User: Which surface of the target does this nanobody cover?

The target is the phosphocarrier protein HPr from Actinomycetota: MLEREVTLTNEVGLHARPAAVFSKAAGRFSADITIVKNDAEANAKSMLSVLKLDVRKGDRITVVASGEDEGRAIDELVTLIESL

The starting nanobody is: QVQLVESGGGLVQTGGSLRLSCAASGRTDSIKAVGWFRQAPGKEREFVSSILWSSSYAFYANSVKGRFTISRDNAKNTVYLQMNSLKAEDTAVYYCAAIVSTYWSSSKQEYYHYWGQGTQVTVSS

Advisor: It covers the target's N-terminal strand, including the acidic Glu3 and Glu5, the neighbouring strands bearing Val36 and Thr62, the loop at Asn38 and Asp39, and part of a helix at Ile74. Numbering is sequential along each chain, with no antibody scheme. All structures and binding effects here come from computation, not measurement.

User: Suppose the starting nanobody, our working design, acquires Ser55→His in CDR2. Which way would predicted binding move?

Advisor: Downward, the prediction says. Ser55 rests against the target's Asn38 and hydrogen-bonds to its backbone. The variant has no reliable pose, so the contacts cannot say why histidine fares worse in this setting.

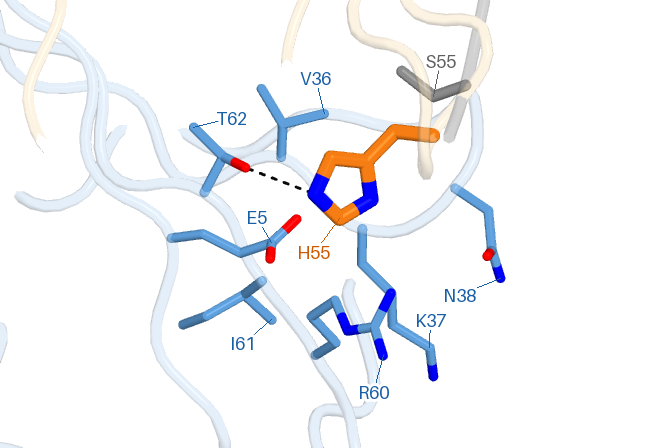
Ser55→His near the target's Val36, Asn38 and Thr62, with the old side chain gray, the new one orange and target residues blue. Here and below, any dashes link polar atoms that lie close in one sampled model; only those that persist from model to model count as bonds in the text.

User: Is Tyr103→Asn, in CDR3, expected to enhance or reduce affinity?

Advisor: It is expected to reduce it. The tyrosine lies against the target's Arg4 and Ile74. Asparagine cannot be placed with confidence, but a small polar group probably covers their nonpolar parts poorly.

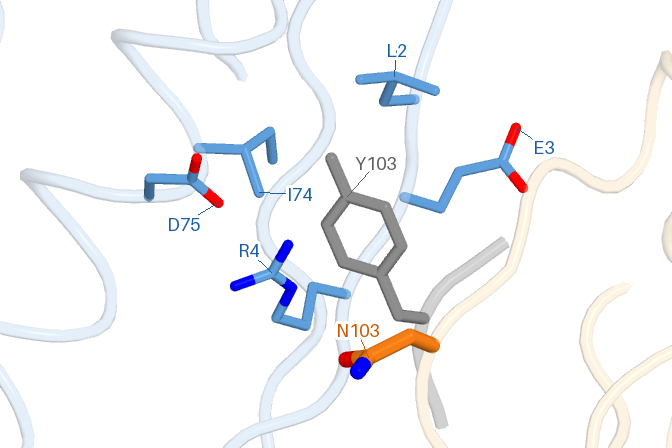
Tyr103→Asn with the target's Arg4 and Ile74.

User: Is weaker binding predicted for Ser106→Tyr in CDR3?

Advisor: Yes, weaker binding is predicted. Ser106 hydrogen-bonds to the target's Glu3 through both backbone and side chain. The variant's pose is uncertain; a bulky ring may not fit where the small hydroxyl does.

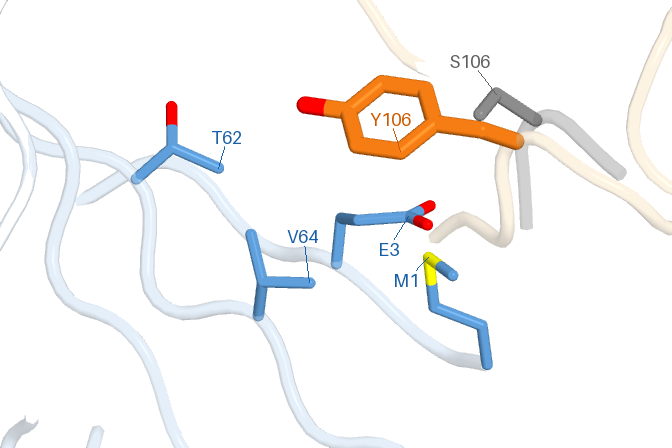
Ser106→Tyr with the target's Met1 and Glu3.

User: Where would Leu52→Pro in CDR2 take predicted binding?

Advisor: Most likely downward. Leucine nestles against the target's Val36 and Thr62. No dependable pose emerges for proline, which has less reach and could distort the backbone.

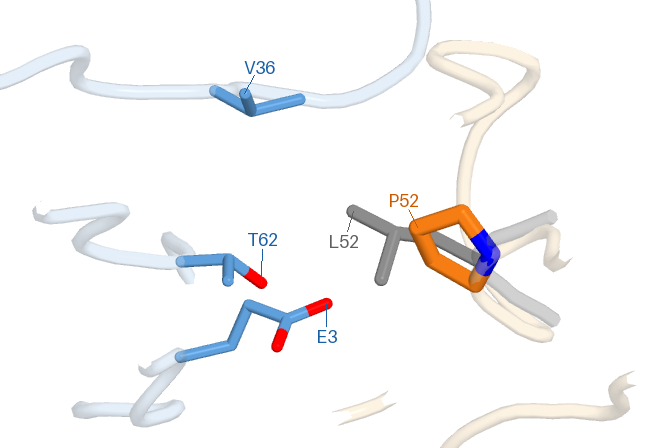
Leu52→Pro with the target's Val36 and Thr62.

User: Are Ser54→His in CDR2 and Tyr103→His together expected to raise or lower affinity?

Advisor: Neither is expected, so the working design stays. Ser54 has no lasting partner, whereas His54 touches and hydrogen-bonds to the target's Arg60. His103 keeps Arg4 but loses Ile74, and the binder's Lys32 no longer sits near the like-charged Arg60. Gains and losses may cancel.

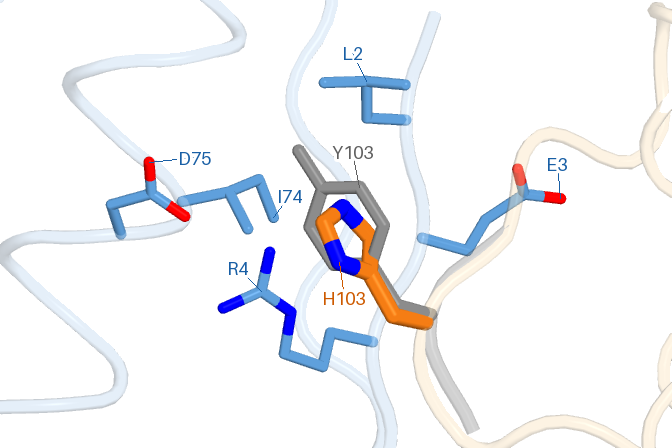
Tyr103→His with the target's Arg4 and Ile74.

User: Is a variant with Lys32→His in CDR1 and Phe59→Lys in CDR2 predicted to bind less well?

Advisor: Yes, that is the prediction. Lys32 forms a salt bridge with the target's Glu5, and Phe59 lies against Met1, Glu3 and Val64. The new pose is unresolved. A charge may suit that largely nonpolar patch badly, but this trial cannot separate the changes.

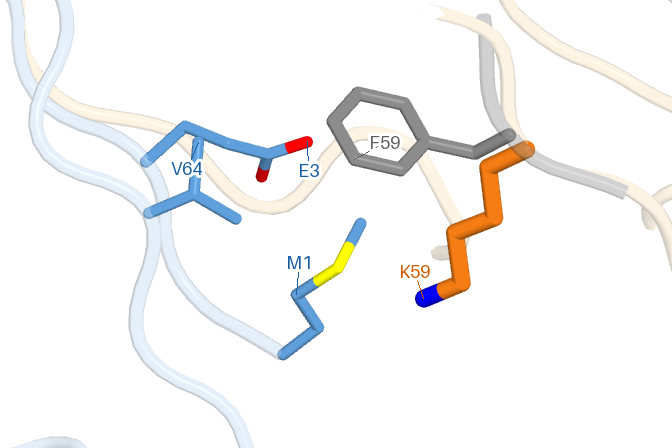
Phe59→Lys with the target's Met1, Glu3 and Val64.

User: If CDR3 acquires Trp104→Phe, which way does modelled binding go?

Advisor: Upward, in the prediction, and Phe104 joins the working design. It keeps the backbone hydrogen bond and packing with the target's Glu3, but gives up tryptophan's other hydrogen bond to Glu3 and its contacts with Arg4, Glu5 and Thr62. The binder's Ser54 gains a hydrogen bond to Glu5, while Leu52 leaves Val36 and Phe59 leaves Glu3. These mostly lost contacts do not explain the gain; perhaps the smaller ring seats more easily.

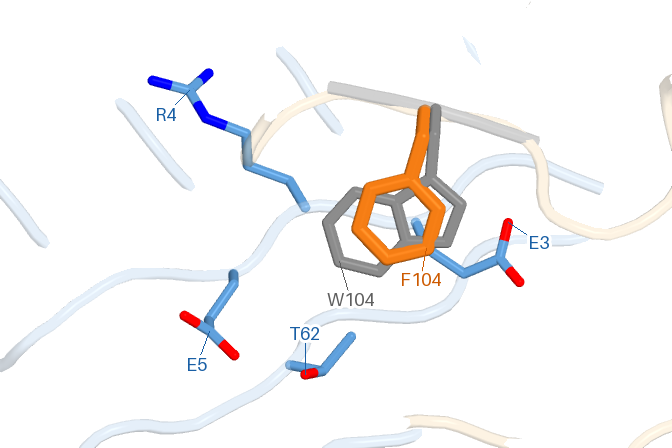
Trp104→Phe with the target's Glu3, Arg4, Glu5 and Thr62.

User: What is expected of Tyr57→Phe in CDR2 with Phe104→Glu, higher affinity or lower?

Advisor: Much lower affinity is expected. Tyr57 touches the target's Val36 and Glu41 and hydrogen-bonds to the latter. The variant has no trustworthy pose. Phe57 lacks the hydroxyl, and Glu104 would bring negative charge beside the target's Glu3, so either could contribute.

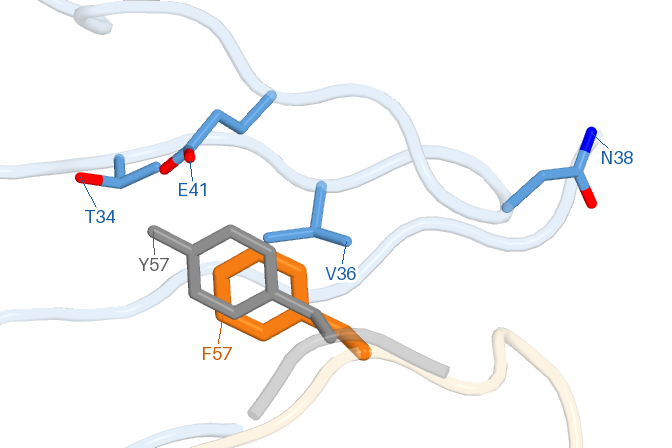
Tyr57→Phe with the target's Val36 and Glu41.

User: Is Tyr103→His alone expected to bind less well than the working design?

Advisor: Yes, weaker binding is expected, with no clear pose. A smaller, more polar ring may replace tyrosine poorly against the target's Arg4 and Ile74. His54 might have compensated earlier, though that design also had Trp104.

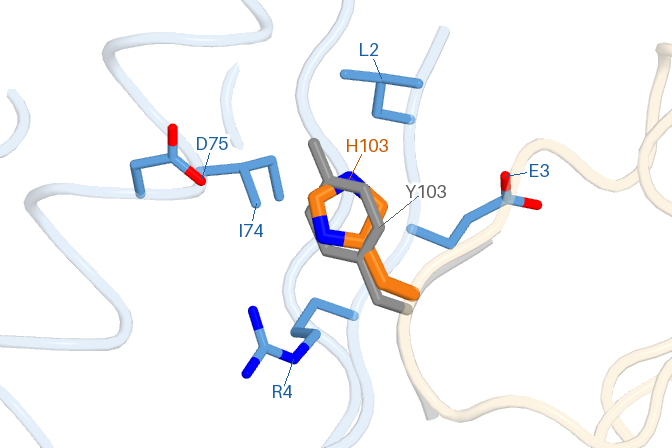
Tyr103→His with the target's Leu2, Arg4 and Ile74.

User: Which direction would Tyr103→Ala with Phe104→Asp send computed binding?

Advisor: Downward, by prediction. The rings that cover the target's Arg4, Ile74 and Glu3 both go, and aspartate may repel Glu3. With the pose unsettled, neither change can be singled out.

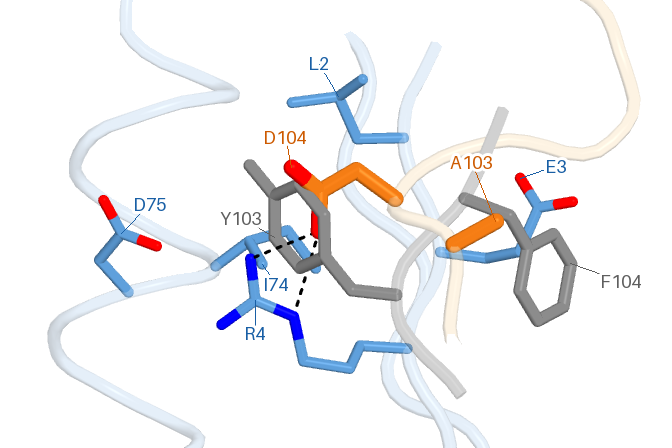
Tyr103→Ala and Phe104→Asp with the target's Glu3, Arg4 and Ile74.

User: Are Tyr103→Gln and Ser107→Gly in CDR3 expected to help or hurt affinity?

Advisor: They are expected to hurt, and the variant's placement is doubtful. Polar glutamine may be a poor partner for the target's Arg4 and Ile74. Ser107 only grazes the target's Met1, but glycine could loosen the loop.

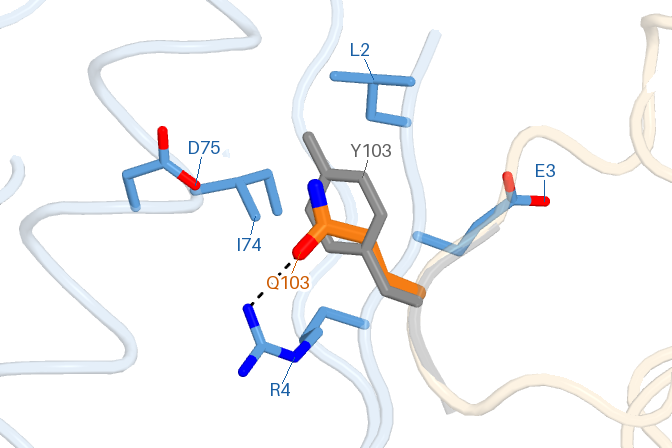
Tyr103→Gln with the target's Arg4 and Ile74.

User: Is Ser105→Thr in CDR3 predicted to weaken binding?

Advisor: Yes, far weaker binding is predicted. Ser105 hydrogen-bonds to the backbone of the target's Met1. Threonine keeps a hydroxyl yet yields no convincing pose; its branch so close to the backbone may disturb the loop.

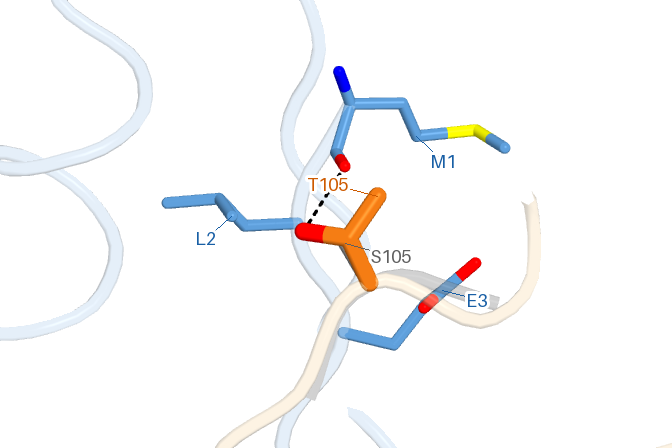
Ser105→Thr with the target's Met1, Leu2 and Glu3.

User: Imagine Phe59→Tyr with Ser106→Asn. Where does predicted binding move?

Advisor: Downward, most likely, and the pose is indeterminate. Tyr59 adds a hydroxyl where phenylalanine meets the target's Met1 and Val64, while Asn106 may not reproduce serine's hydrogen bonds to Glu3. Either could be responsible.

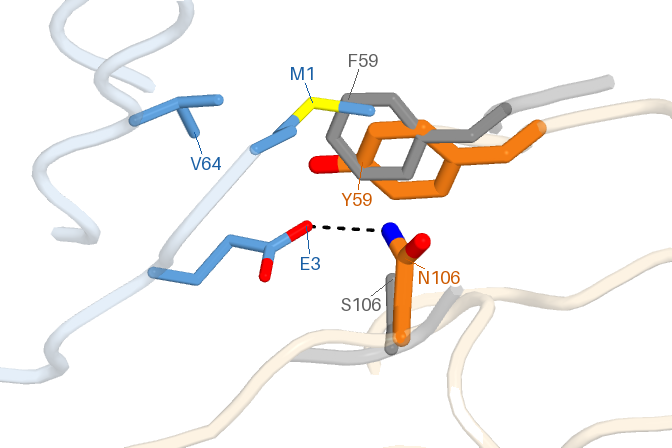
Phe59→Tyr and Ser106→Asn with the target's Met1, Glu3 and Val64.

User: Is Phe104→Lys expected to be enhancing or reducing?

Advisor: It is expected to reduce affinity sharply. Lysine might seem a match for the target's Glu3, but no firm pose appears. The position probably needs a flat, uncharged face against Glu3 more than an opposite charge.

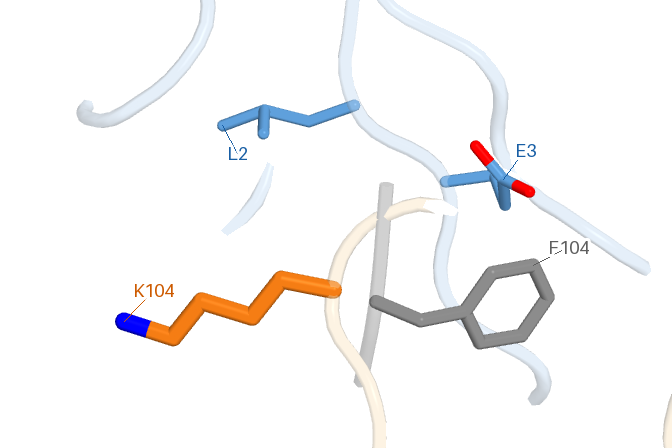
Phe104→Lys with the target's Leu2 and Glu3.

User: Is poorer binding expected from Ser54→Asn?

Advisor: No, better binding is expected, and Asn54 is carried forward. It gives up serine's hydrogen bond to the target's Glu5 and only brushes Asn38 and Arg60. The binder's Leu52 regains Val36, and Tyr57 picks up Thr34 while losing its hydrogen bond to Glu41. The benefit may be indirect, through a reseated CDR2.

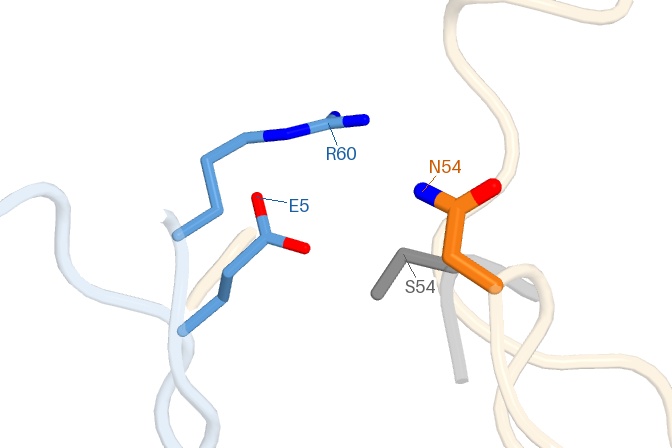
Ser54→Asn with the target's Glu5 and Arg60.

User: If the working design acquires Ser55→His and Tyr103→Leu, which way would modelled binding move?

Advisor: The prediction is upward, and both are kept. Where serine only touches the target's Asn38, His55 also meets Val36, Lys37 and Ile61, and hydrogen-bonds to Thr62 and the Asn38 backbone. Leu103 keeps Arg4 but not Ile74.

Elsewhere, the binder's Asn54 now hydrogen-bonds to Glu5 and leans on Arg60, and Tyr57 swaps its Thr34 contact for the Glu41 hydrogen bond. Lys32 is no longer near Arg60, and Ser56 loses a backbone hydrogen bond to Asp39. Neither change earns sole credit. Since His55 fares worse in the starting design, its value probably depends on the residues around it.

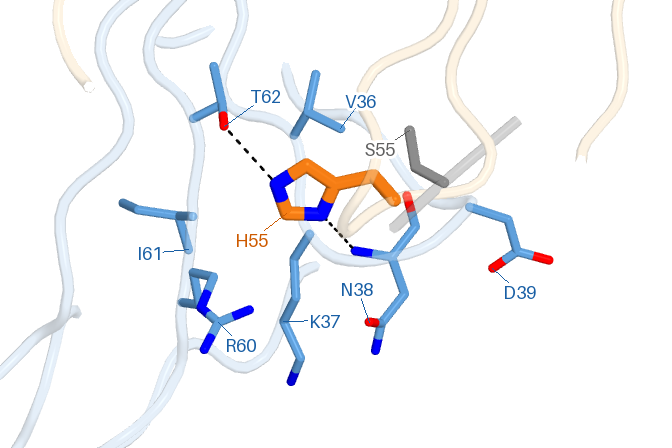
Ser55→His with the target's Val36, Lys37, Asn38, Ile61 and Thr62.

User: Is Ser56→Phe in CDR2 expected to raise or lower affinity?

Advisor: Neither is expected, and serine stays. It touches the target's Asp39, whereas phenylalanine finds no regular partner, suggesting that this contact now matters little.

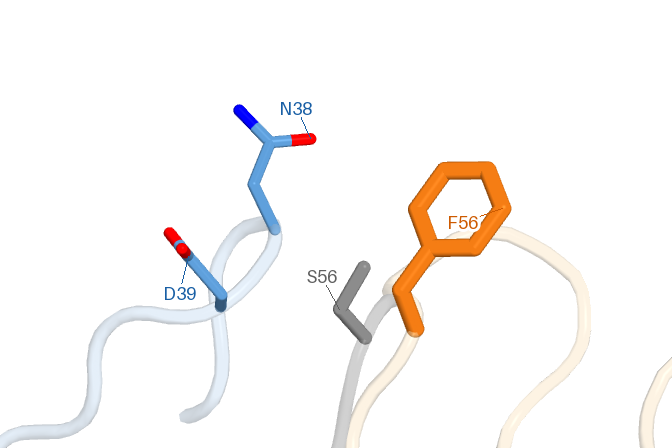
Ser56→Phe with the target's Asn38 and Asp39.

User: Is a variant with Thr102→Ile in CDR3 and Phe104→Arg predicted to bind less well?

Advisor: Yes, much weaker binding is predicted. Ile102 loses threonine's backbone hydrogen bond with the target's Glu5. Arg104 keeps the backbone bond with Glu3, but loses the packing and sits near the target's positive Arg4. The binder's Lys32 stops packing against Glu5 and Leu103 leaves Arg4, though Phe59 regains Glu3. Repulsion and a looser grip on the strand may both contribute.

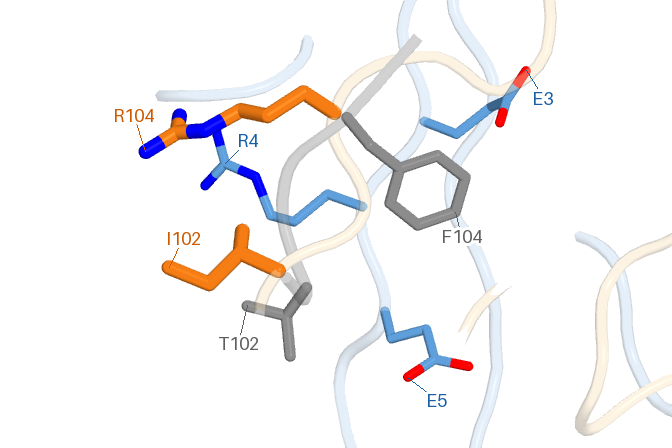
Thr102→Ile and Phe104→Arg with the target's Glu3, Arg4 and Glu5.

User: With Lys32→His and Ser105→Arg, where would predicted binding go?

Advisor: Upward, as modelled, and both enter the working design. Arg105 preserves the hydrogen bond to the target's Met1 backbone, lies against Leu2 and reaches Glu70 for a salt bridge. His32 trades lysine's salt bridge and packing with Glu5 for a hydrogen bond, and the binder's Asn54 now packs against Glu5. Arginine's reach is a plausible reason, but no trial isolates it.

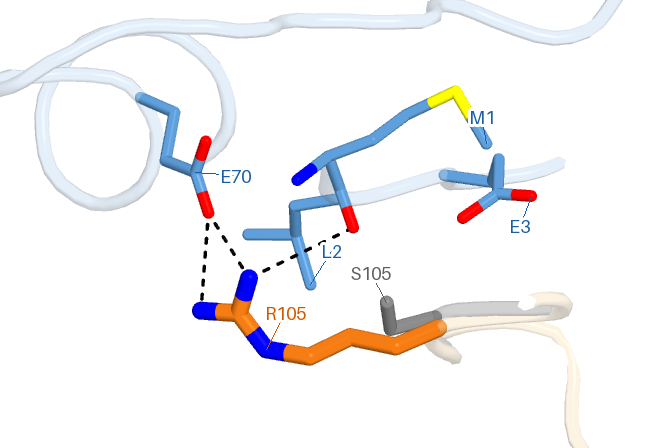
Ser105→Arg with the target's Met1, Leu2 and Glu70.

User: Which design is best overall, and what does this target want?

Advisor: The best carries Lys32→His, Ser54→Asn, Ser55→His, Tyr103→Leu, Trp104→Phe and Ser105→Arg. It is predicted to bind far better than the start, with a confidently modelled interface.

Its sequence is: QVQLVESGGGLVQTGGSLRLSCAASGRTDSIHAVGWFRQAPGKEREFVSSILWNHSYAFYANSVKGRFTISRDNAKNTVYLQMNSLKAEDTAVYYCAAIVSTLFRSSKQEYYHYWGQGTQVTVSS

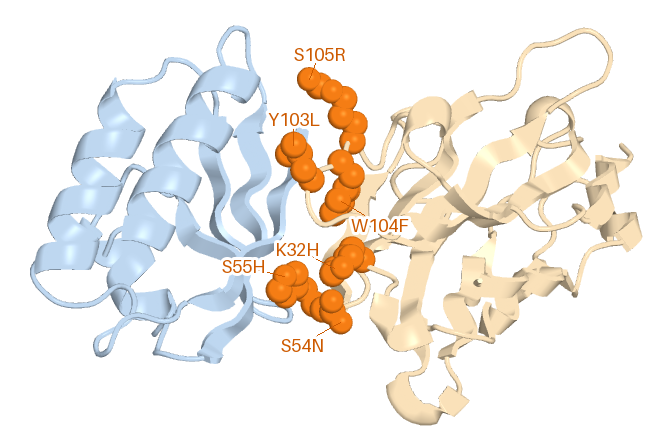
The whole final complex, with the target pale blue, the binder pale orange and side chains that differ from the start as orange spheres.

The predictions favor a CDR3 that runs along the target's first strand, with binder positions 102 and 104 pairing backbone to backbone with Glu5 and Glu3. They favor phenylalanine at 104, a sizeable hydrophobic side chain at 103 against Arg4, and serine at 106 for Glu3. Arginine at 105 reaches Glu70, in a design where His32 hydrogen-bonds to Glu5.

In CDR2, they favor nonpolar Leu52 against the target's Thr62 and Phe59 against Met1 and Val64, with Tyr57 over Val36 and Glu41. Polar Asn54 serves Glu5 and Arg60, and His55 fits between Asn38 and Thr62, though it is favored only alongside other changes. Position 56 appears tolerant.

They disfavor charge of either sign at 104, smaller polar residues at 103, threonine at 105, bulk at 106 and proline at 52, though some of that evidence comes from paired changes.